The site on this AlpA family transcriptional regulator poses a mixed chemical problem. A binder has to cover an aromatic ring on a helix, accommodate the lysines around it, and lie against a glycine-rich loop that offers much of its surface as backbone.

Target sequence: MPNSSQDGDTLINKQTVSFKVGFGKTKLAEMVKNNQFPQPIRFSQNCIRWRLSEVNQWIEEQAATRNIQGGNE

Starting nanobody (VHH): QVQLQESGGGLVQAGGSLRLSCAASGSTSSIILMGWYRQAPGKEREFVAAISRGLSARYADSVKGRFTISRDNAKNTVYLQMNSLKPEDTAVYYCAVDTRLRLESLYWGQGTQVTVSS

Predicted starting complex, target first:
Amino acid sequence: MPNSSQDGDTLINKQTVSFKVGFGKTKLAEMVKNNQFPQPIRFSQNCIRWRLSEVNQWIEEQAATRNIQGGNE
Amino acid sequence: QVQLQESGGGLVQAGGSLRLSCAASGSTSSIILMGWYRQAPGKEREFVAAISRGLSARYADSVKGRFTISRDNAKNTVYLQMNSLKPEDTAVYYCAVDTRLRLESLYWGQGTQVTVSS
Repeated sequence: MPNSSQDGDTLINKQTVSFKVGFGKTKLAEMVKNNQFPQPIRFSQNCIRWRLSEVNQWIEEQAATRNIQGGNE
Repeated sequence: QVQLQESGGGLVQAGGSLRLSCAASGSTSSIILMGWYRQAPGKEREFVAAISRGLSARYADSVKGRFTISRDNAKNTVYLQMNSLKPEDTAVYYCAVDTRLRLESLYWGQGTQVTVSS
């Protein structure tokens, strides 16, 4: 049920998200529920996807906390 | 294309150990992350561990402290050392890789059965 691309952004499945961020499905679901992770796009009951750009931005935001402690502008 | 060949599964008593291996071939320069998923009967495939080219490892909470992932970049091979095995670790274990060639989904191995008897 996945779409490969829409409007120049890639839609990635839950397994790919988990692999990229290193969280199991339970932790991923918890973070989505608590607004600590980008919300998925729901195409049907059992077909959810994320925009790759939003996942990458979340990852970059986590890395930026490291930069705040020792970084320059 | 990337092809994955897994090995090392088997039957083991609770408290025992197994080491899984997965060798990648094909367009291996495109590989970013290598790792493992597992699937018990009637359950969804779940994340176990992943390791970057720079050897930074991440683990699902259920296996942290018991499993160790490692990677040989020269051989394009990922390993999973599984210690202190429990019956709930029983599953088919799948090698997975993330590549620059296919961003939307992972490449998968054929799976290797791990069975932990109590």

Residues are numbered sequentially along each chain, not by an antibody scheme. All structures and binding effects described here are inferred by computation, and none has been observed experimentally.

Initially, the binder's Leu33, Tyr37, Phe47, Ala50, Ala96, Asp98 and Leu106 surround target Phe19. Binder Asp98 forms a salt bridge with target Lys20, and binder Glu44 pairs with target Lys14 and Lys25. Each variant is built from and compared with the reference, the best design so far.

## Variant 1: positions 50 and 104

Ala50Asn/Glu104Phe ranks worse than the starting design. In the binder, Ala50 of CDR2 lies against target Phe19, while Glu104 of CDR3 only grazes target residues 10–13 and Thr16. The variant has no reliable pose. A polar amide may suit the ring poorly, but either mutation could be responsible.

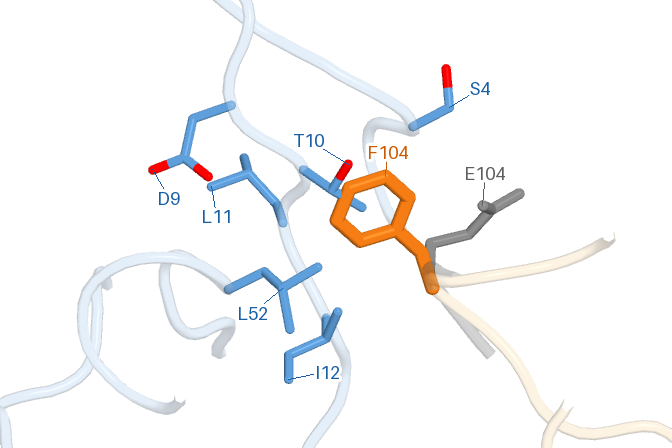
Glu104Phe near target Thr10, Leu11 and Ile12, laid onto the reference pose, with the old side chain gray, the new one orange and target residues blue. Here and below, any dashes link polar atoms that lie close in one sampled model; the description keeps to bonds found in a majority of the models.

## Variant 2: position 104

With Glu104Ala alone, predicted affinity falls. Removing the carboxylate leaves the binding mode uncertain, so the glutamate seems to matter, although its marginal contacts do not explain why.

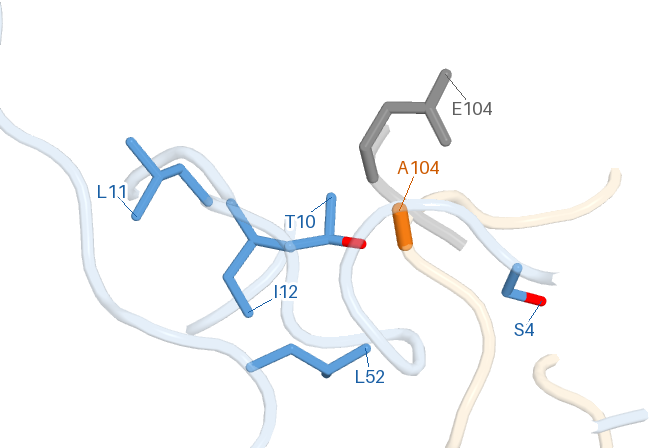
Glu104Ala beside target Thr10, Leu11 and Ile12.

## Variant 3: positions 33 and 104

Leu33Arg/Glu104Ala is predicted to be harmful. Leu33, in CDR1, touches target Phe19, but the arginine cannot be placed with confidence. Since Glu104Ala is unfavorable by itself, this says little about position 33.

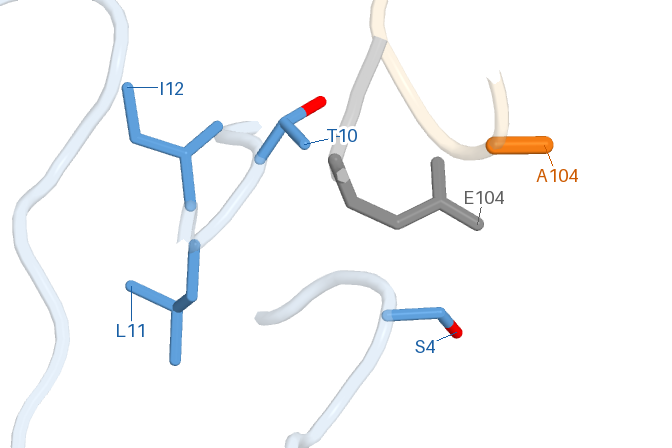
Glu104Ala, laid onto the reference pose, near target Thr10 and Ile12.

## Variant 4: position 106

Under Leu106Ile the modelled interface deteriorates. The CDR3 leucine rests on target Thr16 and Phe19, whereas its isomer yields no dependable complex. Both are hydrophobic, which suggests that shape matters here.

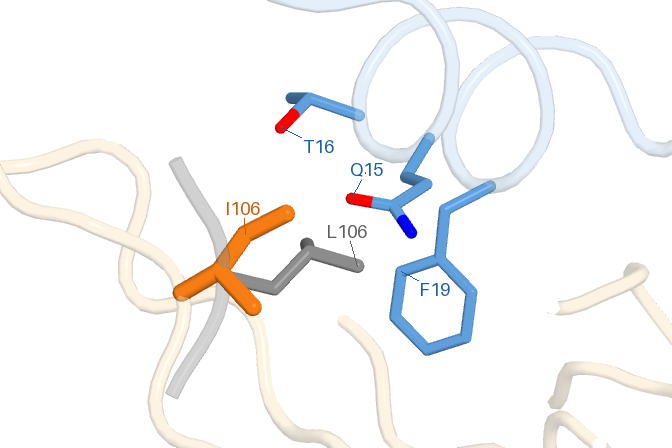
Leu106Ile, laid onto the reference pose, with target Gln15, Thr16 and Phe19.

## Variant 5: positions 57 and 58

Ala57Pro/Arg58Ser ranks worse, and its docking is unresolved. In CDR2, Ala57 has no persistent target contact, while Arg58 lies against target Gly22. Serine may be too short to reach that loop, or proline may distort the binder's backbone.

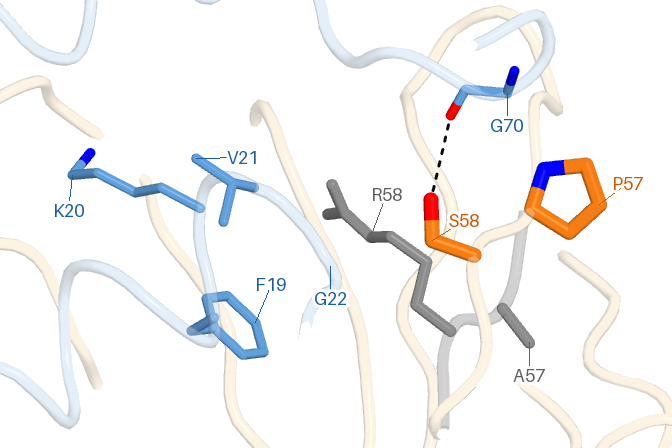
Ala57Pro/Arg58Ser near target Lys20, Val21 and Gly22.

## Variant 6: positions 96 and 98

Predicted affinity falls with Ala96Leu/Asp98Tyr. Both original CDR3 residues touch target Phe19, and Asp98 also pairs with target Lys20. No trustworthy pose emerges, plausibly because the pair adds bulk around the ring and removes the charge needed for the salt bridge.

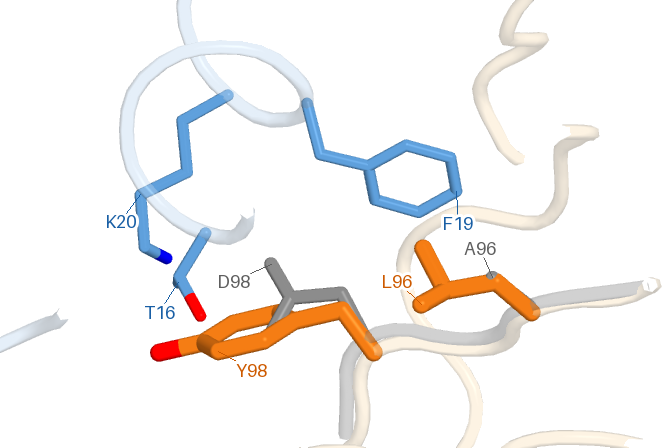
Ala96Leu/Asp98Tyr, laid onto the reference pose, beside target Phe19 and Lys20.

## Variant 7: positions 58 and 106

Arg58Ala/Leu106Val also ranks below the reference. It shortens the side chains that meet target Gly22 and the Thr16–Phe19 surface, respectively. Lost packing at either place could explain why the complex is no longer well defined.

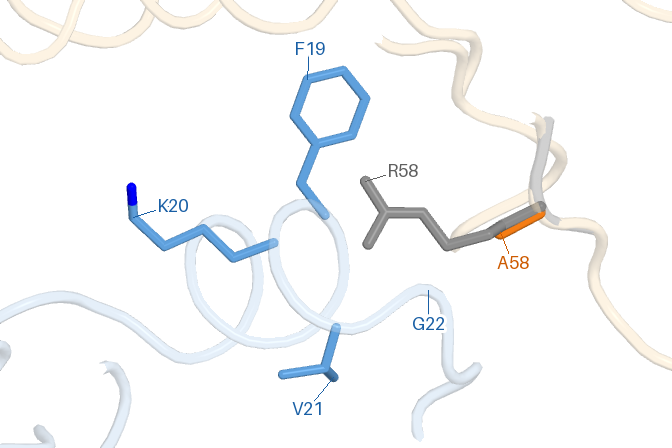
Arg58Ala, laid onto the reference pose, near target Val21 and Gly22.

## Variant 8: positions 59 and 103

Tyr59Thr/Leu103Pro ranks better and becomes the reference. Tyr59 in CDR2 only brushes target Gly22, and threonine makes no lasting contact. In CDR3, Leu103 meets target Leu52, whereas proline settles against target Thr10. Proline may stiffen the loop in a useful conformation, though neither mutation is tested alone.

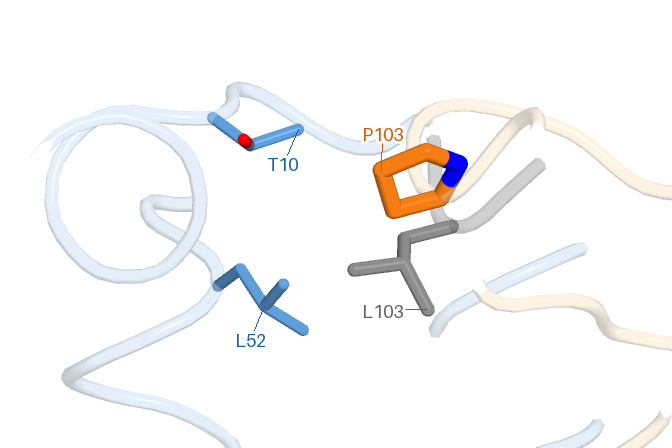
Leu103Pro with target Thr10 and Leu52.

## Variant 9: positions 33 and 101

The modelled interface improves with Leu33Arg/Leu101Ser, and both mutations are carried forward. Arginine keeps the contacts that leucine now makes with target Phe19 and Lys20, despite bringing a positive charge near the lysine. Neither residue at CDR3 position 101 engages the target steadily. Elsewhere, binder Phe47 gains contact with target Ser18, and binder Arg58 loses a hydrogen bond to the target Lys20 backbone. These changes do not clearly explain the gain.

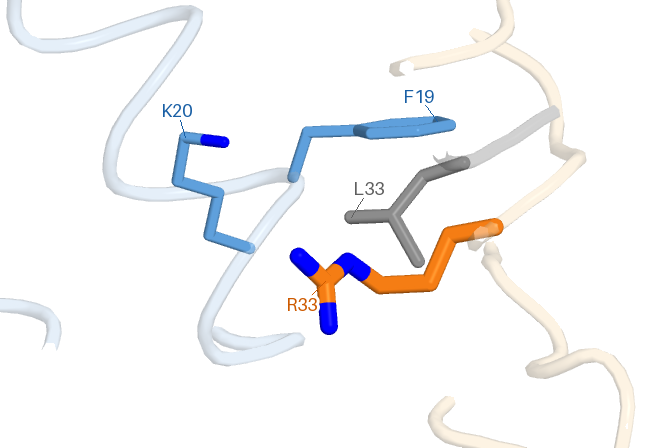
Leu33Arg beside target Phe19 and Lys20.

## Variant 10: positions 33 and 35

Arg33Asn/Gly35Arg ranks far worse, with no credible pose. It shortens the side chain covering target Phe19 and Lys20 and inserts a large charged one at CDR1 Gly35, which just touches Phe19. Lost coverage and crowding are both possible causes.

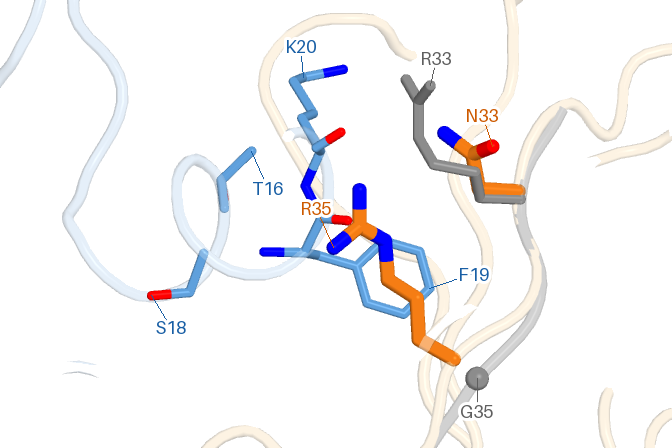
Arg33Asn/Gly35Arg, laid onto the reference pose, near target Phe19 and Lys20.

## Variant 11: position 35

Gly35Gln alone makes predicted affinity fall sharply. The glycine's faint contact with target Phe19 gives way to an indeterminate binding mode. Its value probably lies in leaving room for the ring.

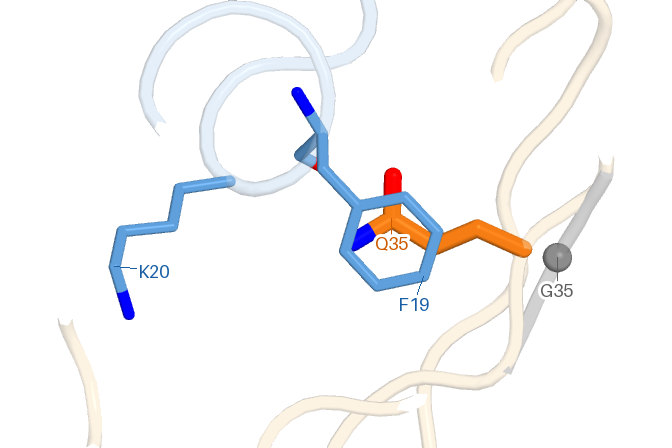
Gly35Gln, laid onto the reference pose, with target Phe19 and Lys20.

## Variant 12: positions 35 and 106

Gly35Ser/Leu106Phe is predicted to be very harmful. Both binder positions border target Phe19, and Leu106 also covers target Thr16. Enlarging the two leaves no convincing complex, so whether a serine alone would fit remains open.

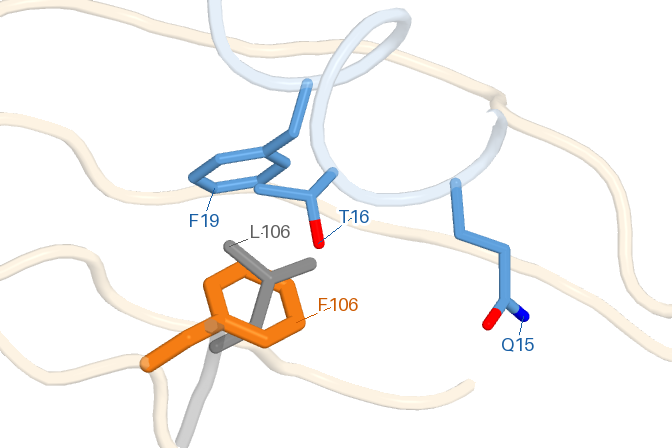
Leu106Phe, laid onto the reference pose, near target Thr16 and Phe19.

## Variant 13: positions 35 and 50

With Gly35Val/Ala50Leu, the modelled interface deteriorates severely. Two small residues next to target Phe19 become larger, and the placement of the binder becomes doubtful. Although hydrophobic groups generally suit an aromatic ring, together these may overfill its pocket.

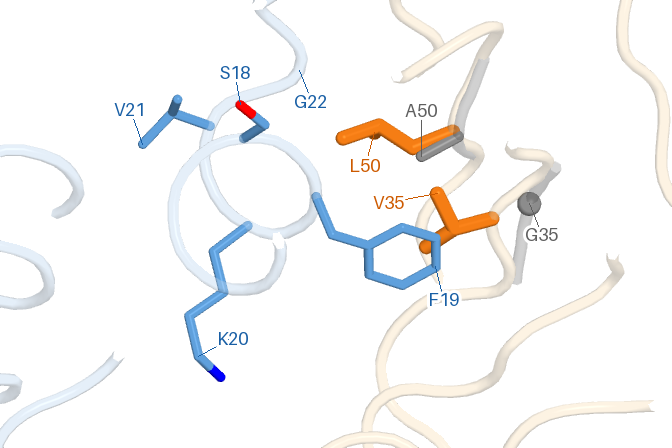
Gly35Val/Ala50Leu, laid onto the reference pose, around target Phe19.

## Variant 14: position 50

Predicted affinity rises with Ala50Val, which joins the reference. Like alanine, valine contacts target Phe19. Its additional methyl groups probably fill spare room beside the ring while keeping the surface nonpolar.

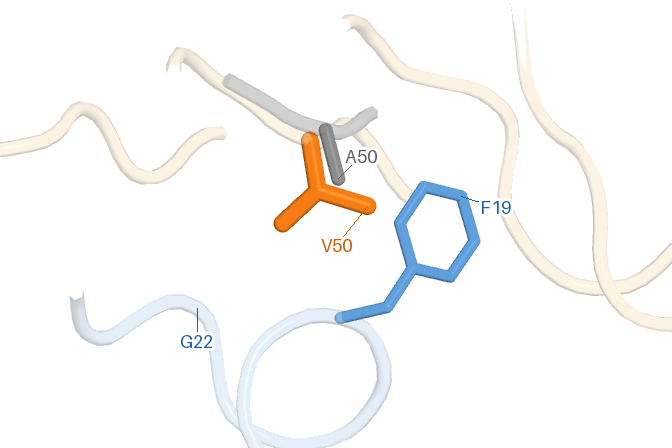
Ala50Val with target Phe19 and Gly22.

## Variant 15: positions 50 and 98

Val50Leu/Asp98Glu ranks far below the new reference and gives no secure pose. Both side chains lengthen beside target Phe19. Glutamate retains the charge that pairs with target Lys20, so geometry is the likelier problem, at either position.

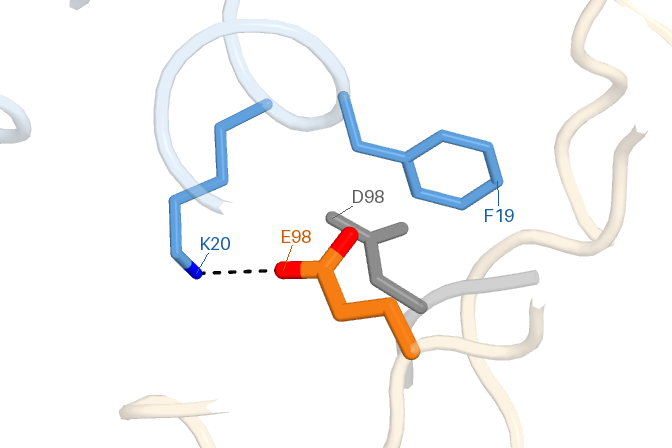
Asp98Glu beside target Phe19 and Lys20.

## Variant 16: positions 50 and 98

Val50Ala/Asp98Trp brings a large fall in predicted affinity. It undoes the favorable valine at target Phe19 and replaces the acidic partner of target Lys20 with a bulky indole. The pose is uncertain, and since earlier references tolerate Ala50, tryptophan is the stronger suspect.

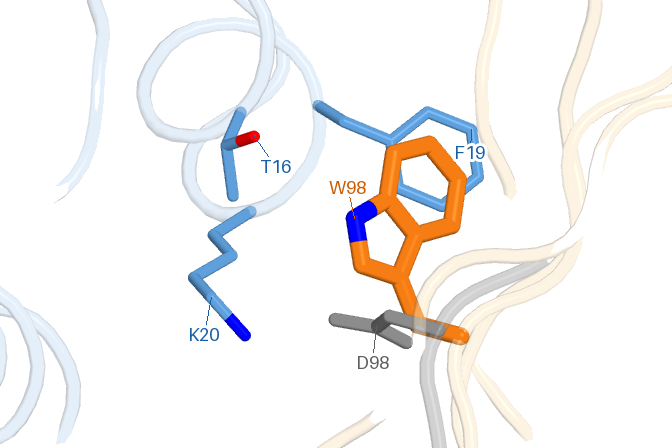
Asp98Trp, laid onto the reference pose, near target Phe19 and Lys20.

## Variant 17: positions 33 and 104

Arg33Ala/Glu104Asp ranks much worse. Alanine scarcely reaches target Phe19 and loses target Lys20, while aspartate keeps the contact that Glu104 now makes with target Thr10. Binder Arg58 also comes away from target Phe23. Reduced coverage at position 33 is a plausible cause, though it is not isolated.

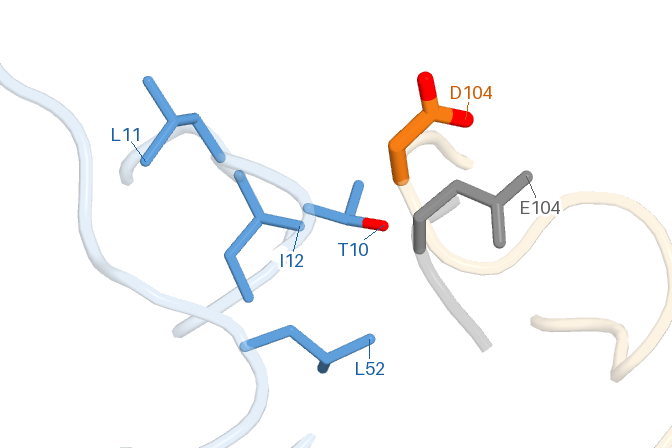
Glu104Asp near target Thr10, Leu11 and Ile12.

## Variant 18: position 33

Arg33Lys is predicted to be harmful. Lysine still lies against target Phe19, but trades arginine's packing against target Lys20 for a hydrogen bond to its backbone. Positive charge alone seems insufficient, and the broader guanidinium group may cover this surface better.

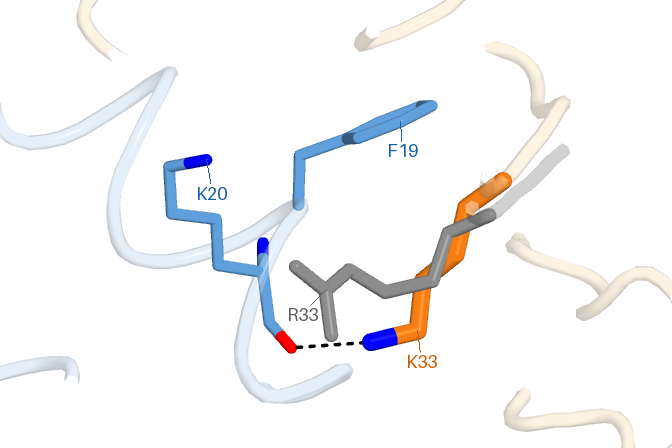
Arg33Lys with target Phe19 and Lys20.

## What the target asks of a binder

The best design is variant 14, which carries Leu33Arg/Ala50Val/Tyr59Thr/Leu101Ser/Leu103Pro. It ranks far better than the start, and its interface is predicted with moderate confidence.

Final sequence: QVQLQESGGGLVQAGGSLRLSCAASGSTSSIIRMGWYRQAPGKEREFVAVISRGLSARTADSVKGRFTISRDNAKNTVYLQMNSLKPEDTAVYYCAVDTRSRPESLYWGQGTQVTVSS

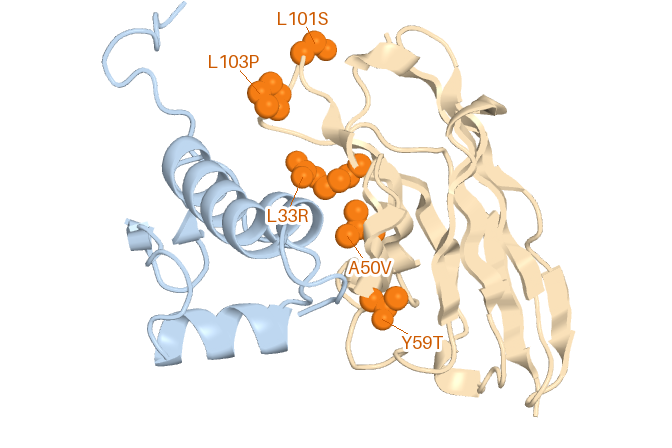
The final complex, with the target pale blue, the binder pale orange and side chains that differ from the start as orange spheres.

The predictions favor a closely fitted enclosure for target Phe19, lined by the binder's Arg33, Tyr37, Val50, Ala96, Asp98 and Leu106, with Gly35 leaving space. Single mutations support valine over alanine at 50, arginine over lysine at 33, leucine over isoleucine at 106, and glycine over glutamine at 35.

Around this core, the models retain short, acidic Asp98 for target Lys20 and prefer glutamate to alanine at 104, beside target Thr10. Binder Arg58 reaches the target's Gly22 and Phe23 and hydrogen-bonds to the Val21 backbone. Binder Pro103, introduced together with Thr59, meets target Leu52 in the final model and forms a backbone hydrogen bond with target Lys20. The framework contacts are never varied: Tyr37 bonds to the backbone of target Gln15 and Phe19, Glu44 pairs with Lys25, Phe47 covers Ser18 and the Gly22–Gly24 loop, and Trp108 lies against Gln15.

The predictions disfavor adding a side chain at 35, exceeding valine's size at 50, enlarging 96 or 98, shortening 33 or 58, and replacing Leu106, although much of this evidence comes from paired mutations. Overall, they favor a precise fit around Phe19 over added hydrophobic bulk.